The target is a bacterial protein annotated as a putative pre-16S rRNA nuclease. The site on it combines a stretch of β-sheet with neighbouring helices and loops, a surface where hydrophobic patches lie among many acidic side chains.

Target sequence: MKVLSIDFGTKRVGLAISDPDQIFAFPYKVMERTTRDAMFSELLEIIENEKVGDIVIGLPLSLDGEDTLTTRQVRNFAASLERRVDLPIHLVDERLSSIAAEDELKEAGLWDRKRKKNLDSQAAKIILETWLARA

The binder is a nanobody, starting from this sequence: EVQLVESGGGVVQPGGSLRLSCAASGFTLSSYLLYWYRQAAGIERELIATIAGHGRGLYVKSVKGRFTISRDNSENTMYLQMNSLRAEDTGLYYCATAPWLPVRDQLTFHWGQGTLVTVSS

This is the structural model for those sequences.
Amino acid sequence: MKVLSIDFGTKRVGLAISDPDQIFAFPYKVMERTTRDAMFSELLEIIENEKVGDIVIGLPLSLDGEDTLTTRQVRNFAASLERRVDLPIHLVDERLSSIAAEDELKEAGLWDRKRKKNLDSQAAKIILETWLARA
Amino acid sequence: EVQLVESGGGVVQPGGSLRLSCAASGFTLSSYLLYWYRQAAGIERELIATIAGHGRGLYVKSVKGRFTISRDNSENTMYLQMNSLRAEDTGLYYCATAPWLPVRDQLTFHWGQGTLVTVSS
């Protein structure tokens, strides 16, 4: 089954997805935030249609492991998603993913400094790569 | 018991190189997120590099292209290769690890004691 990774934000949600054998990670989409219910409905539809078996969420960590406001928002999102799906949810440190995503887009010739929405799905891809590399 | 021990720090001229080592005991590094931090005098500790499993290293902009994080599972050790060193790289360098966590748990880091790097002419 595939793994879905989520770079959760208050304005946009970046998504990436694996192949069924969980070897490769691909940018999937960037969801613009509307209502909470609309966001979860779209996520549940993606999970069903893509046959997702595991979910990975990027976690903005503090140095000391204490939650910041951003960390708490992500943990609240993760808990809400856990109540809606019967799937494992895993956390991955996302602190360097945006820097790496920008570099990858520049190397591929896909960088657009004025429009940064590719960055969110690329960051989700790097979060997913970090998870897949753990094994 | 879990232990991380850094080594390889020292005094080096600008433009020089050092290789830091972080040896782990009491657990297997392959199952953890691995980090290097540094702390200059009077400044908060900053994350500079991370690597997970067999993945590539990720770096902050100030060290990208100059520093390389790596791991050797047979030695249960991670490394930081530091090239083209600058005066502003002077500081105490720490390795750290964090296990994968369930959604509800607080993250707990394991830290080394630090190794001092001084870059001066």
């Amino acid at each position: 089954m595939k793994v879905l990774s989520i770079d959760f934000g208050t304005k946009r949600v970046g998504l990436a997805i694996s192949d069924p054998d969980q070897i490769f990670a691909f940018p999937y989409k960037v969801m613009e935030r509307t209502t909470r219910d609309a966001m979860f409905s779209e996520l549940l539809e993606i999970i069903e249609n893509e046959k997702v078996g595991d979910i990975v969420i990027g976690l903005p960590l503090s140095l000391d492991g204490e939650d910041t406001l951003t960390t708490r928002q992500v943990r609240n999102f993760a808990a809400s998603l856990e109540r809606r799906v019967d799937l494992p949810i895993h956390l991955v440190d996302e602190r360097l993913s945006s820097i790496a995503a920008e570099d990858e887009l520049k190397e591929a010739g896909l960088w657009d400094r004025k429009r940064k929405k590719n960055l969110d799905s690329q960051a989700a891809k790097i979060i997913l790569e970090t998870w897949l590399a753990r094994a | 018991e879990v232990q991380l021990v850094e080594s390889g720090g020292g005094v080096v001229q600008p433009g020089g190189s050092l290789r830091l080592s972080c040896a782990a005991s009491g657990f297997t590094l392959s199952s953890y997120l691995l980090y290097w931090y540094r702390q200059a005098a009077g400044i908060e500790r900053e994350l500079i590099a991370t690597i997970a499993g067999h993945g590539r290293g990720l770096y902050v902009k100030s060290v990208k292209g100059r520093f390389t994080i790596s791991r050797d599972n047979s030695e249960n050790t991670m490394y930081l290769q530091m090239n083209s060193l600058r005066a502003e790289d002077t500081g105490l360098y720490y390795c750290a690890t964090a296990p994968w966590l369930p959604v509800r748990d607080q993250l707990t880091f394991h830290w080394g004691q630090g190794t001092l790097v001084t870059v001066s002419s």

Every structure and change in binding described here comes from computer evaluation of predicted complexes, with nothing measured. Residues are numbered sequentially along each chain, without an antibody numbering scheme. All substitutions are in the nanobody, and each design is built on and compared with the working design, the best one so far.

## Design 1: T50→S and H54→G

Making T50→S and H54→G together in CDR2 is predicted to impair binding. In the starting design, T50 rests against target L96, and H54 shares a backbone hydrogen bond with target A133. The variant has no reliably predicted pose, so lost packing and a looser loop are only possible explanations.

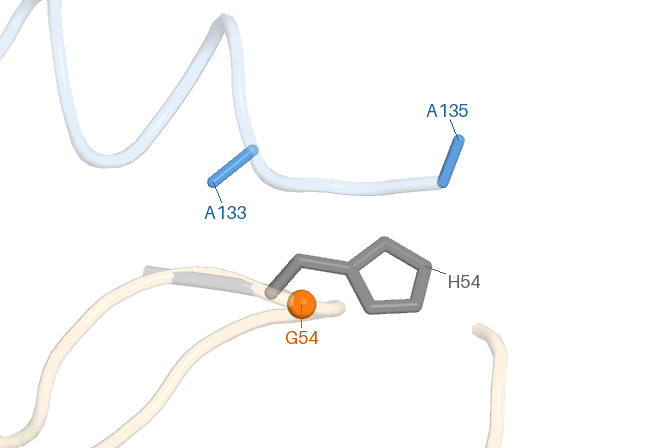
H54→G beside target A133 and A135, with the old side chain in gray, the new one in orange and target residues in blue. In every panel, a dashed line is a polar contact in that particular model; the text follows the consensus of the predictions, so the two can differ.

## Design 2: G53→E and L101→R

With G53→E in CDR2 and L101→R in CDR3, the design ranks far worse. G53 originally grazes target A133 and R134, while L101 brushes target L91. Large charged side chains may be hard to accommodate here, but the variant's placement is uncertain and neither substitution can be singled out.

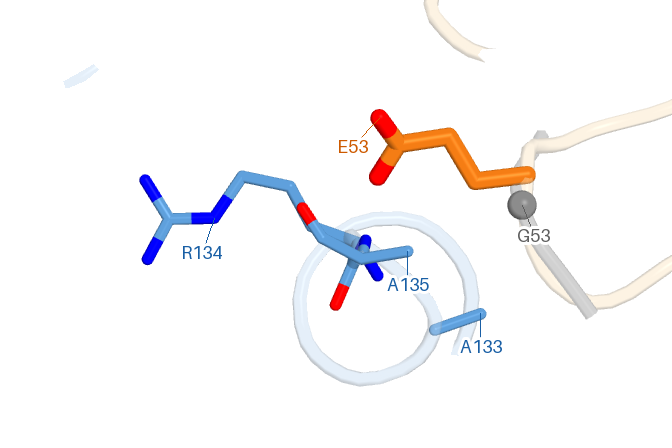
G53→E with target A133, R134 and A135.

## Design 3: P102→T

The CDR3 substitution P102→T is predicted to improve binding greatly. Threonine itself makes only glancing contact with target I89 and L91, much as proline does with L91. The gain appears next door, where binder L101 now packs against target L91 and forms a backbone hydrogen bond with it. Removing proline's rigid ring probably lets the loop settle along the target strand. This becomes the working design.

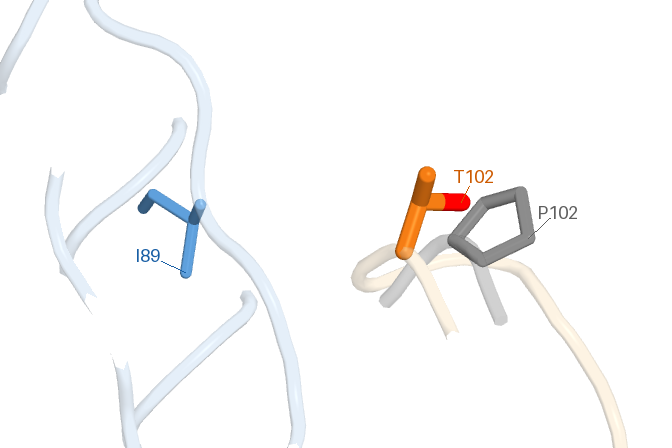
P102→T next to target I89.

## Design 4: L101→P and T102→P

Predicted binding is sharply reduced by L101→P and T102→P. The new complex cannot be modelled with confidence, but the chemistry suggests two problems. Position 102 regains its restrictive ring, and a proline at 101 has no backbone NH, which could disrupt the pairing with target L91.

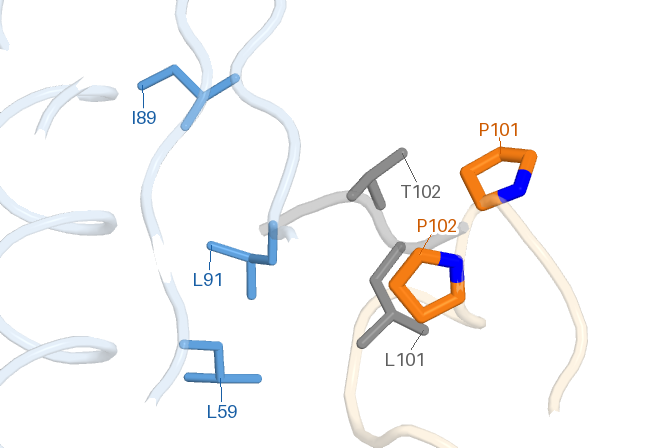
L101→P and T102→P with target L59, I89 and L91.

## Design 5: Y35→F, R56→K and L58→Q

Combining Y35→F in CDR1 with R56→K and L58→Q in CDR2 makes the modelled interface deteriorate badly. Without its hydroxyl, residue 35 loses the hydrogen bond to target D93. Lysine at 56 keeps the salt bridge to target E104 but loses the one to E129. Glutamine at 58 stays against target L96, trading contact with I126 for a hydrogen bond to T130. That new bond apparently cannot offset the combined losses.

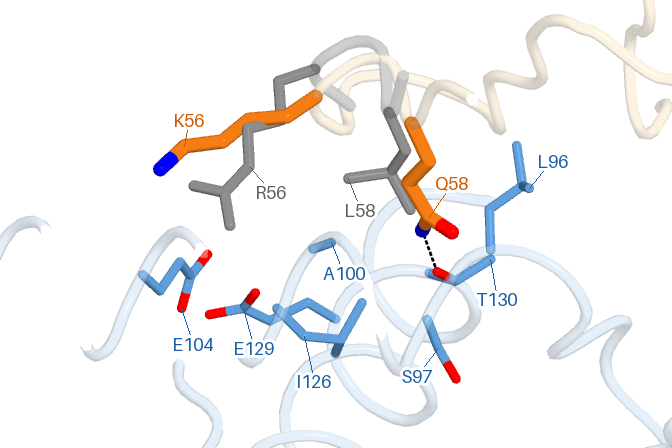
L58→Q and R56→K among target residues including L96, E104, I126, E129 and T130.

## Design 6: G53→V

On its own, G53→V is predicted to destabilize the complex severely. The glycine lies close to target A133 and R134, and no dependable pose emerges for the valine variant. Together with design 2, this suggests that the position has little room for a side chain, or needs a backbone shape that glycine adopts most easily.

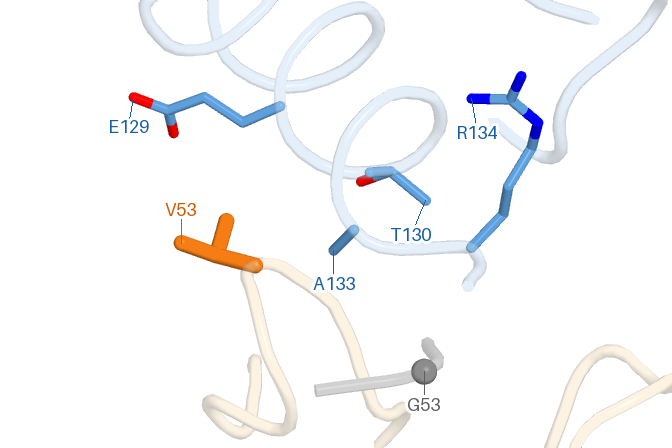
G53→V, overlaid on the earlier design's pose, with target E129, T130, A133 and R134.

## Design 7: Y35→E, T102→W and V103→L

The combination of Y35→E, T102→W and V103→L ranks far worse. In the working design, Y35 hydrogen-bonds to target D93, T102 skims the target strand, and V103 nestles against target A78, E82 and I89. Glutamate could repel D93 and the larger CDR3 residues could crowd the site, though there is no trustworthy structure to confirm either idea.

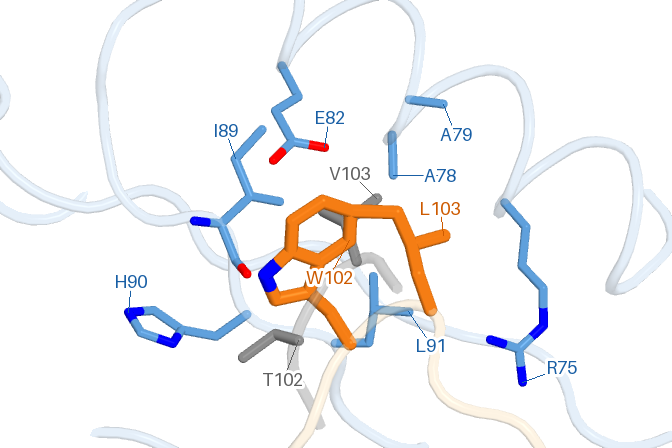
V103→L and T102→W with target residues including A78, E82, I89 and L91.

## Design 8: R56→K, Y59→R and R104→A

Together, R56→K, Y59→R and R104→A are predicted to impair binding greatly. Position 56 loses its salt bridges to target E104 and E129, and position 104 in CDR3 loses its bridge to target E82. The new arginine at 59, like the tyrosine, only grazes target L96 and I99. Binder V103 gains contact with target A79, but the missing charge pairs probably matter more.

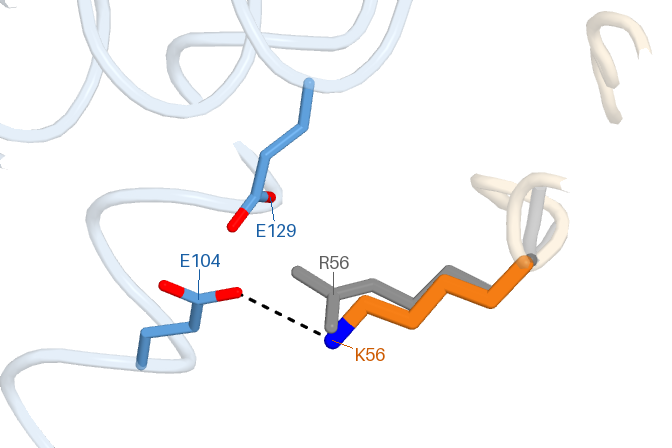
R56→K with target E104 and E129.

## Design 9: H54→L

Predicted binding is reduced by H54→L alone. Histidine packs against target A133 and hydrogen-bonds to its backbone, whereas leucine hardly reaches it. A looser hold on this end of the target is the likely cost.

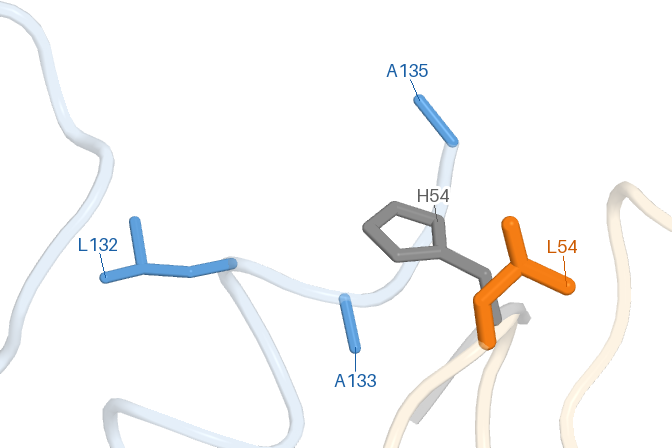
H54→L near target L132, A133 and A135.

## Design 10: H54→L and W100→Y

Pairing H54→L with W100→Y in CDR3 gives a design that ranks worse. This time L54 keeps the backbone bond to target A133. Tyrosine at 100 still meets target W131 and R134 but loses tryptophan's contacts with V92 and T130. The smaller ring seems to cover this patch less well, although H54→L is unfavorable by itself and could account for the drop.

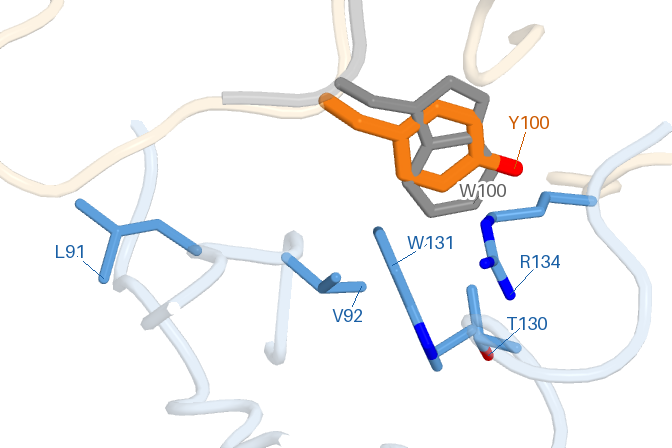
W100→Y with target L91, V92, T130, W131 and R134.

## Design 11: R104→N

The substitution R104→N is predicted to destabilize the complex. Arginine forms a salt bridge with target E82, while the shorter, neutral asparagine makes only marginal contact. Reach and positive charge both appear useful here.

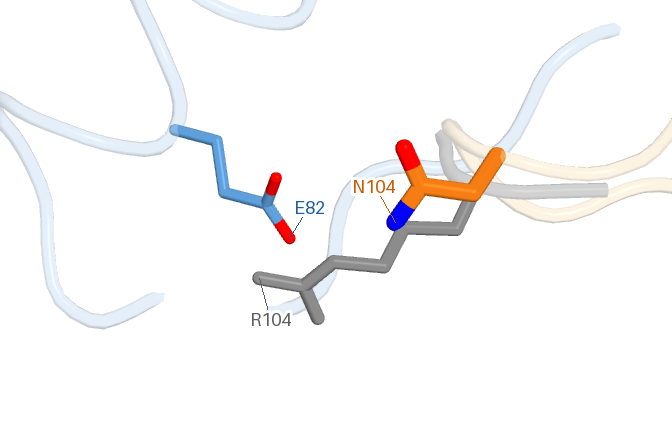
R104→N opposite target E82.

## Design 12: L101→N and L107→H

With L101→N and L107→H in CDR3, the modelled interface deteriorates markedly. Asparagine at 101 preserves both the backbone bond and the packing with target L91. Histidine at 107, however, gives up leucine's contacts with target L61 and G65. This points toward a poor fit for a polar ring at 107, though reduced hydrophobicity at 101 may also contribute.

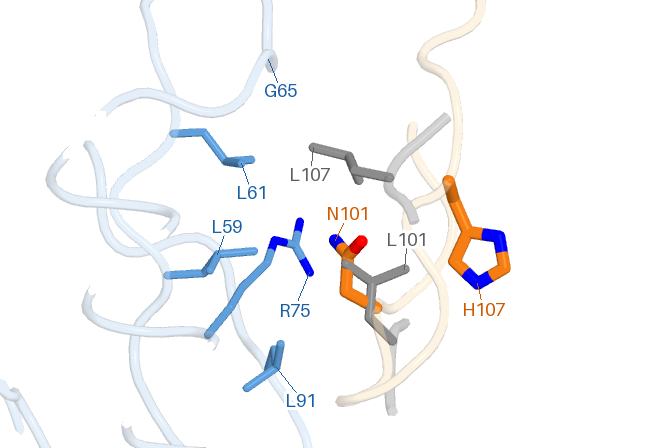
L101→N and L107→H with target L59, L61, G65, R75 and L91.

## Design 13: H54→F, V103→I and L107→A

The combination of H54→F, V103→I and L107→A ranks better and becomes the working design. F54 retains the backbone bond to target A133 and leans on A135. I103 stays against target A78 and E82, losing I89 but adding a backbone hydrogen bond to R75. Alanine at 107 still contacts target L61 and G65, so leucine's bulk seems dispensable. The gain cannot be assigned to any one of the three.

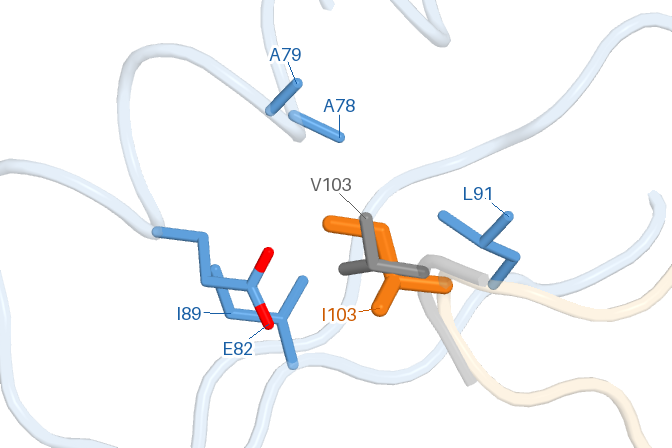
V103→I with target A78, A79, E82, I89 and L91.

## Design 14: D105→Y

In CDR3, D105→Y is predicted to impair binding. Its backbone hydrogen bond to target R75 survives, but contacts shift elsewhere. Binder L101 gains packing with target L59, L61 and V92 while losing its backbone bond to L91. Binder W100 also parts from target T130, and binder F109 from target D64. The tyrosine may push the whole loop into a less favorable arrangement.

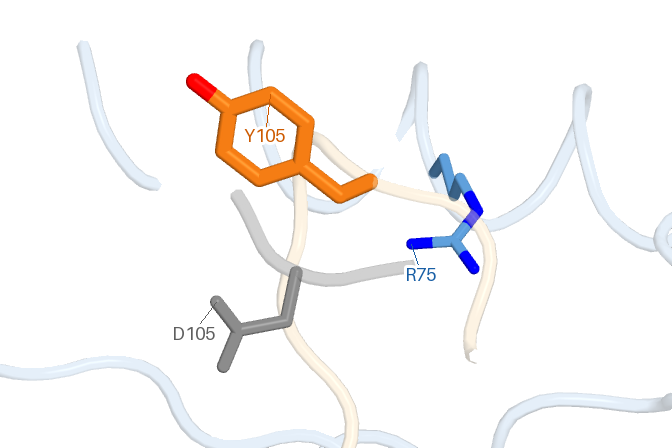
D105→Y beside target R75.

## Design 15: R104→Y

Predicted binding is greatly reduced by R104→Y. Tyrosine cannot replace the salt bridge to target E82, consistent with the alanine and asparagine variants. Its bulk may add a further penalty, but the pose is too uncertain to tell.

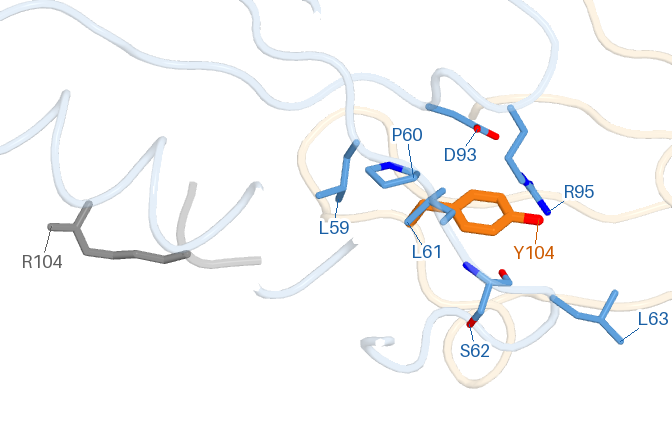
R104→Y, overlaid on the earlier design's pose, with target residues including L61, L63, D93 and R95.

## Design 16: F54→H and A98→L

Making F54→H in CDR2 and A98→L in CDR3 is predicted to stabilize the complex, and both are carried forward. The restored histidine keeps the backbone bond to target A133 without packing on A135. Leucine at 98 just reaches target L61, where alanine has no lasting contact. Meanwhile, binder K64 loses a salt bridge to target E107, and binder I103 its bond to target R75. These contacts do not readily explain the improvement.

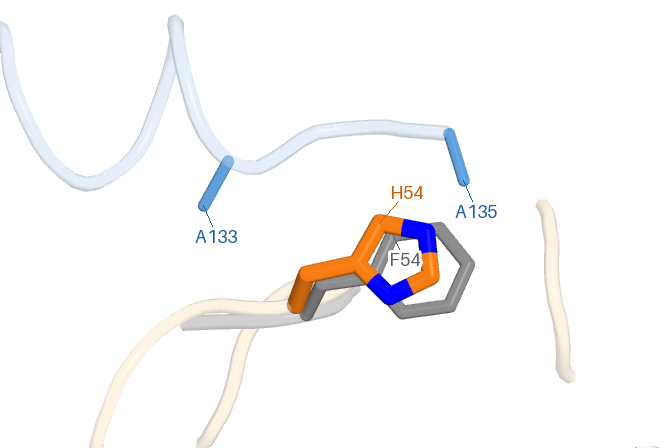
F54→H with target A133 and A135.

## The resulting nanobody

Design 16 is the best overall and ranks far better than the start, from which it differs by A98→L, P102→T, V103→I and L107→A, all in CDR3. Its interface is predicted with confidence.

Final sequence: EVQLVESGGGVVQPGGSLRLSCAASGFTLSSYLLYWYRQAAGIERELIATIAGHGRGLYVKSVKGRFTISRDNSENTMYLQMNSLRAEDTGLYYCATLPWLTIRDQATFHWGQGTLVTVSS

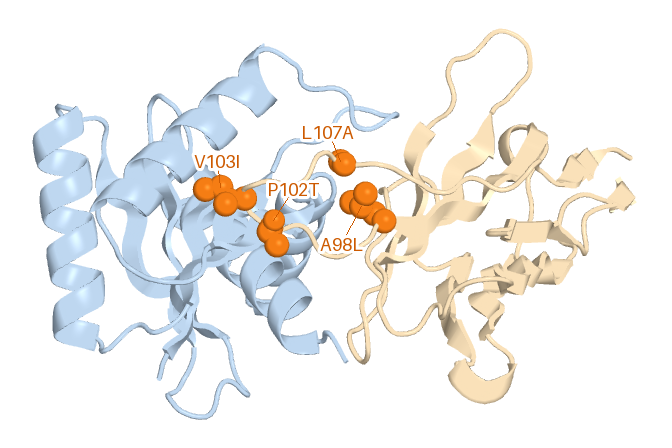
The whole final complex, with the target in pale blue, the binder in pale orange and side chains that differ from the start as orange spheres.

## What this target wants from a binder

The predictions favor a CDR3 that lies along the target strand, with binder L101 pairing its backbone to target L91 and threonine in place of proline at 102. Around it they favor hydrophobic contacts: a broad W100 against target T130, W131 and R134, a β-branched residue at 103 against target A78 and E82, and alanine or leucine at 107 against target L61.

The acidic helices appear best served by arginines, with binder R104 meeting target E82 and binder R56 meeting target E104. The better designs also keep Y35 bonded to target D93, L58 against target L96 and I126, and histidine or phenylalanine at 54 beside target A133. Framework residues Y37, R45, L47, K61 and K64 add contacts, though no substitution tests them.

The clearest things to avoid in these models are proline at 102, a bulky replacement for G53, leucine at 54, a neutral residue at 104 and tyrosine at 105. Lysine at 56 and histidine at 107 also look unfavorable, but each appears only alongside other substitutions.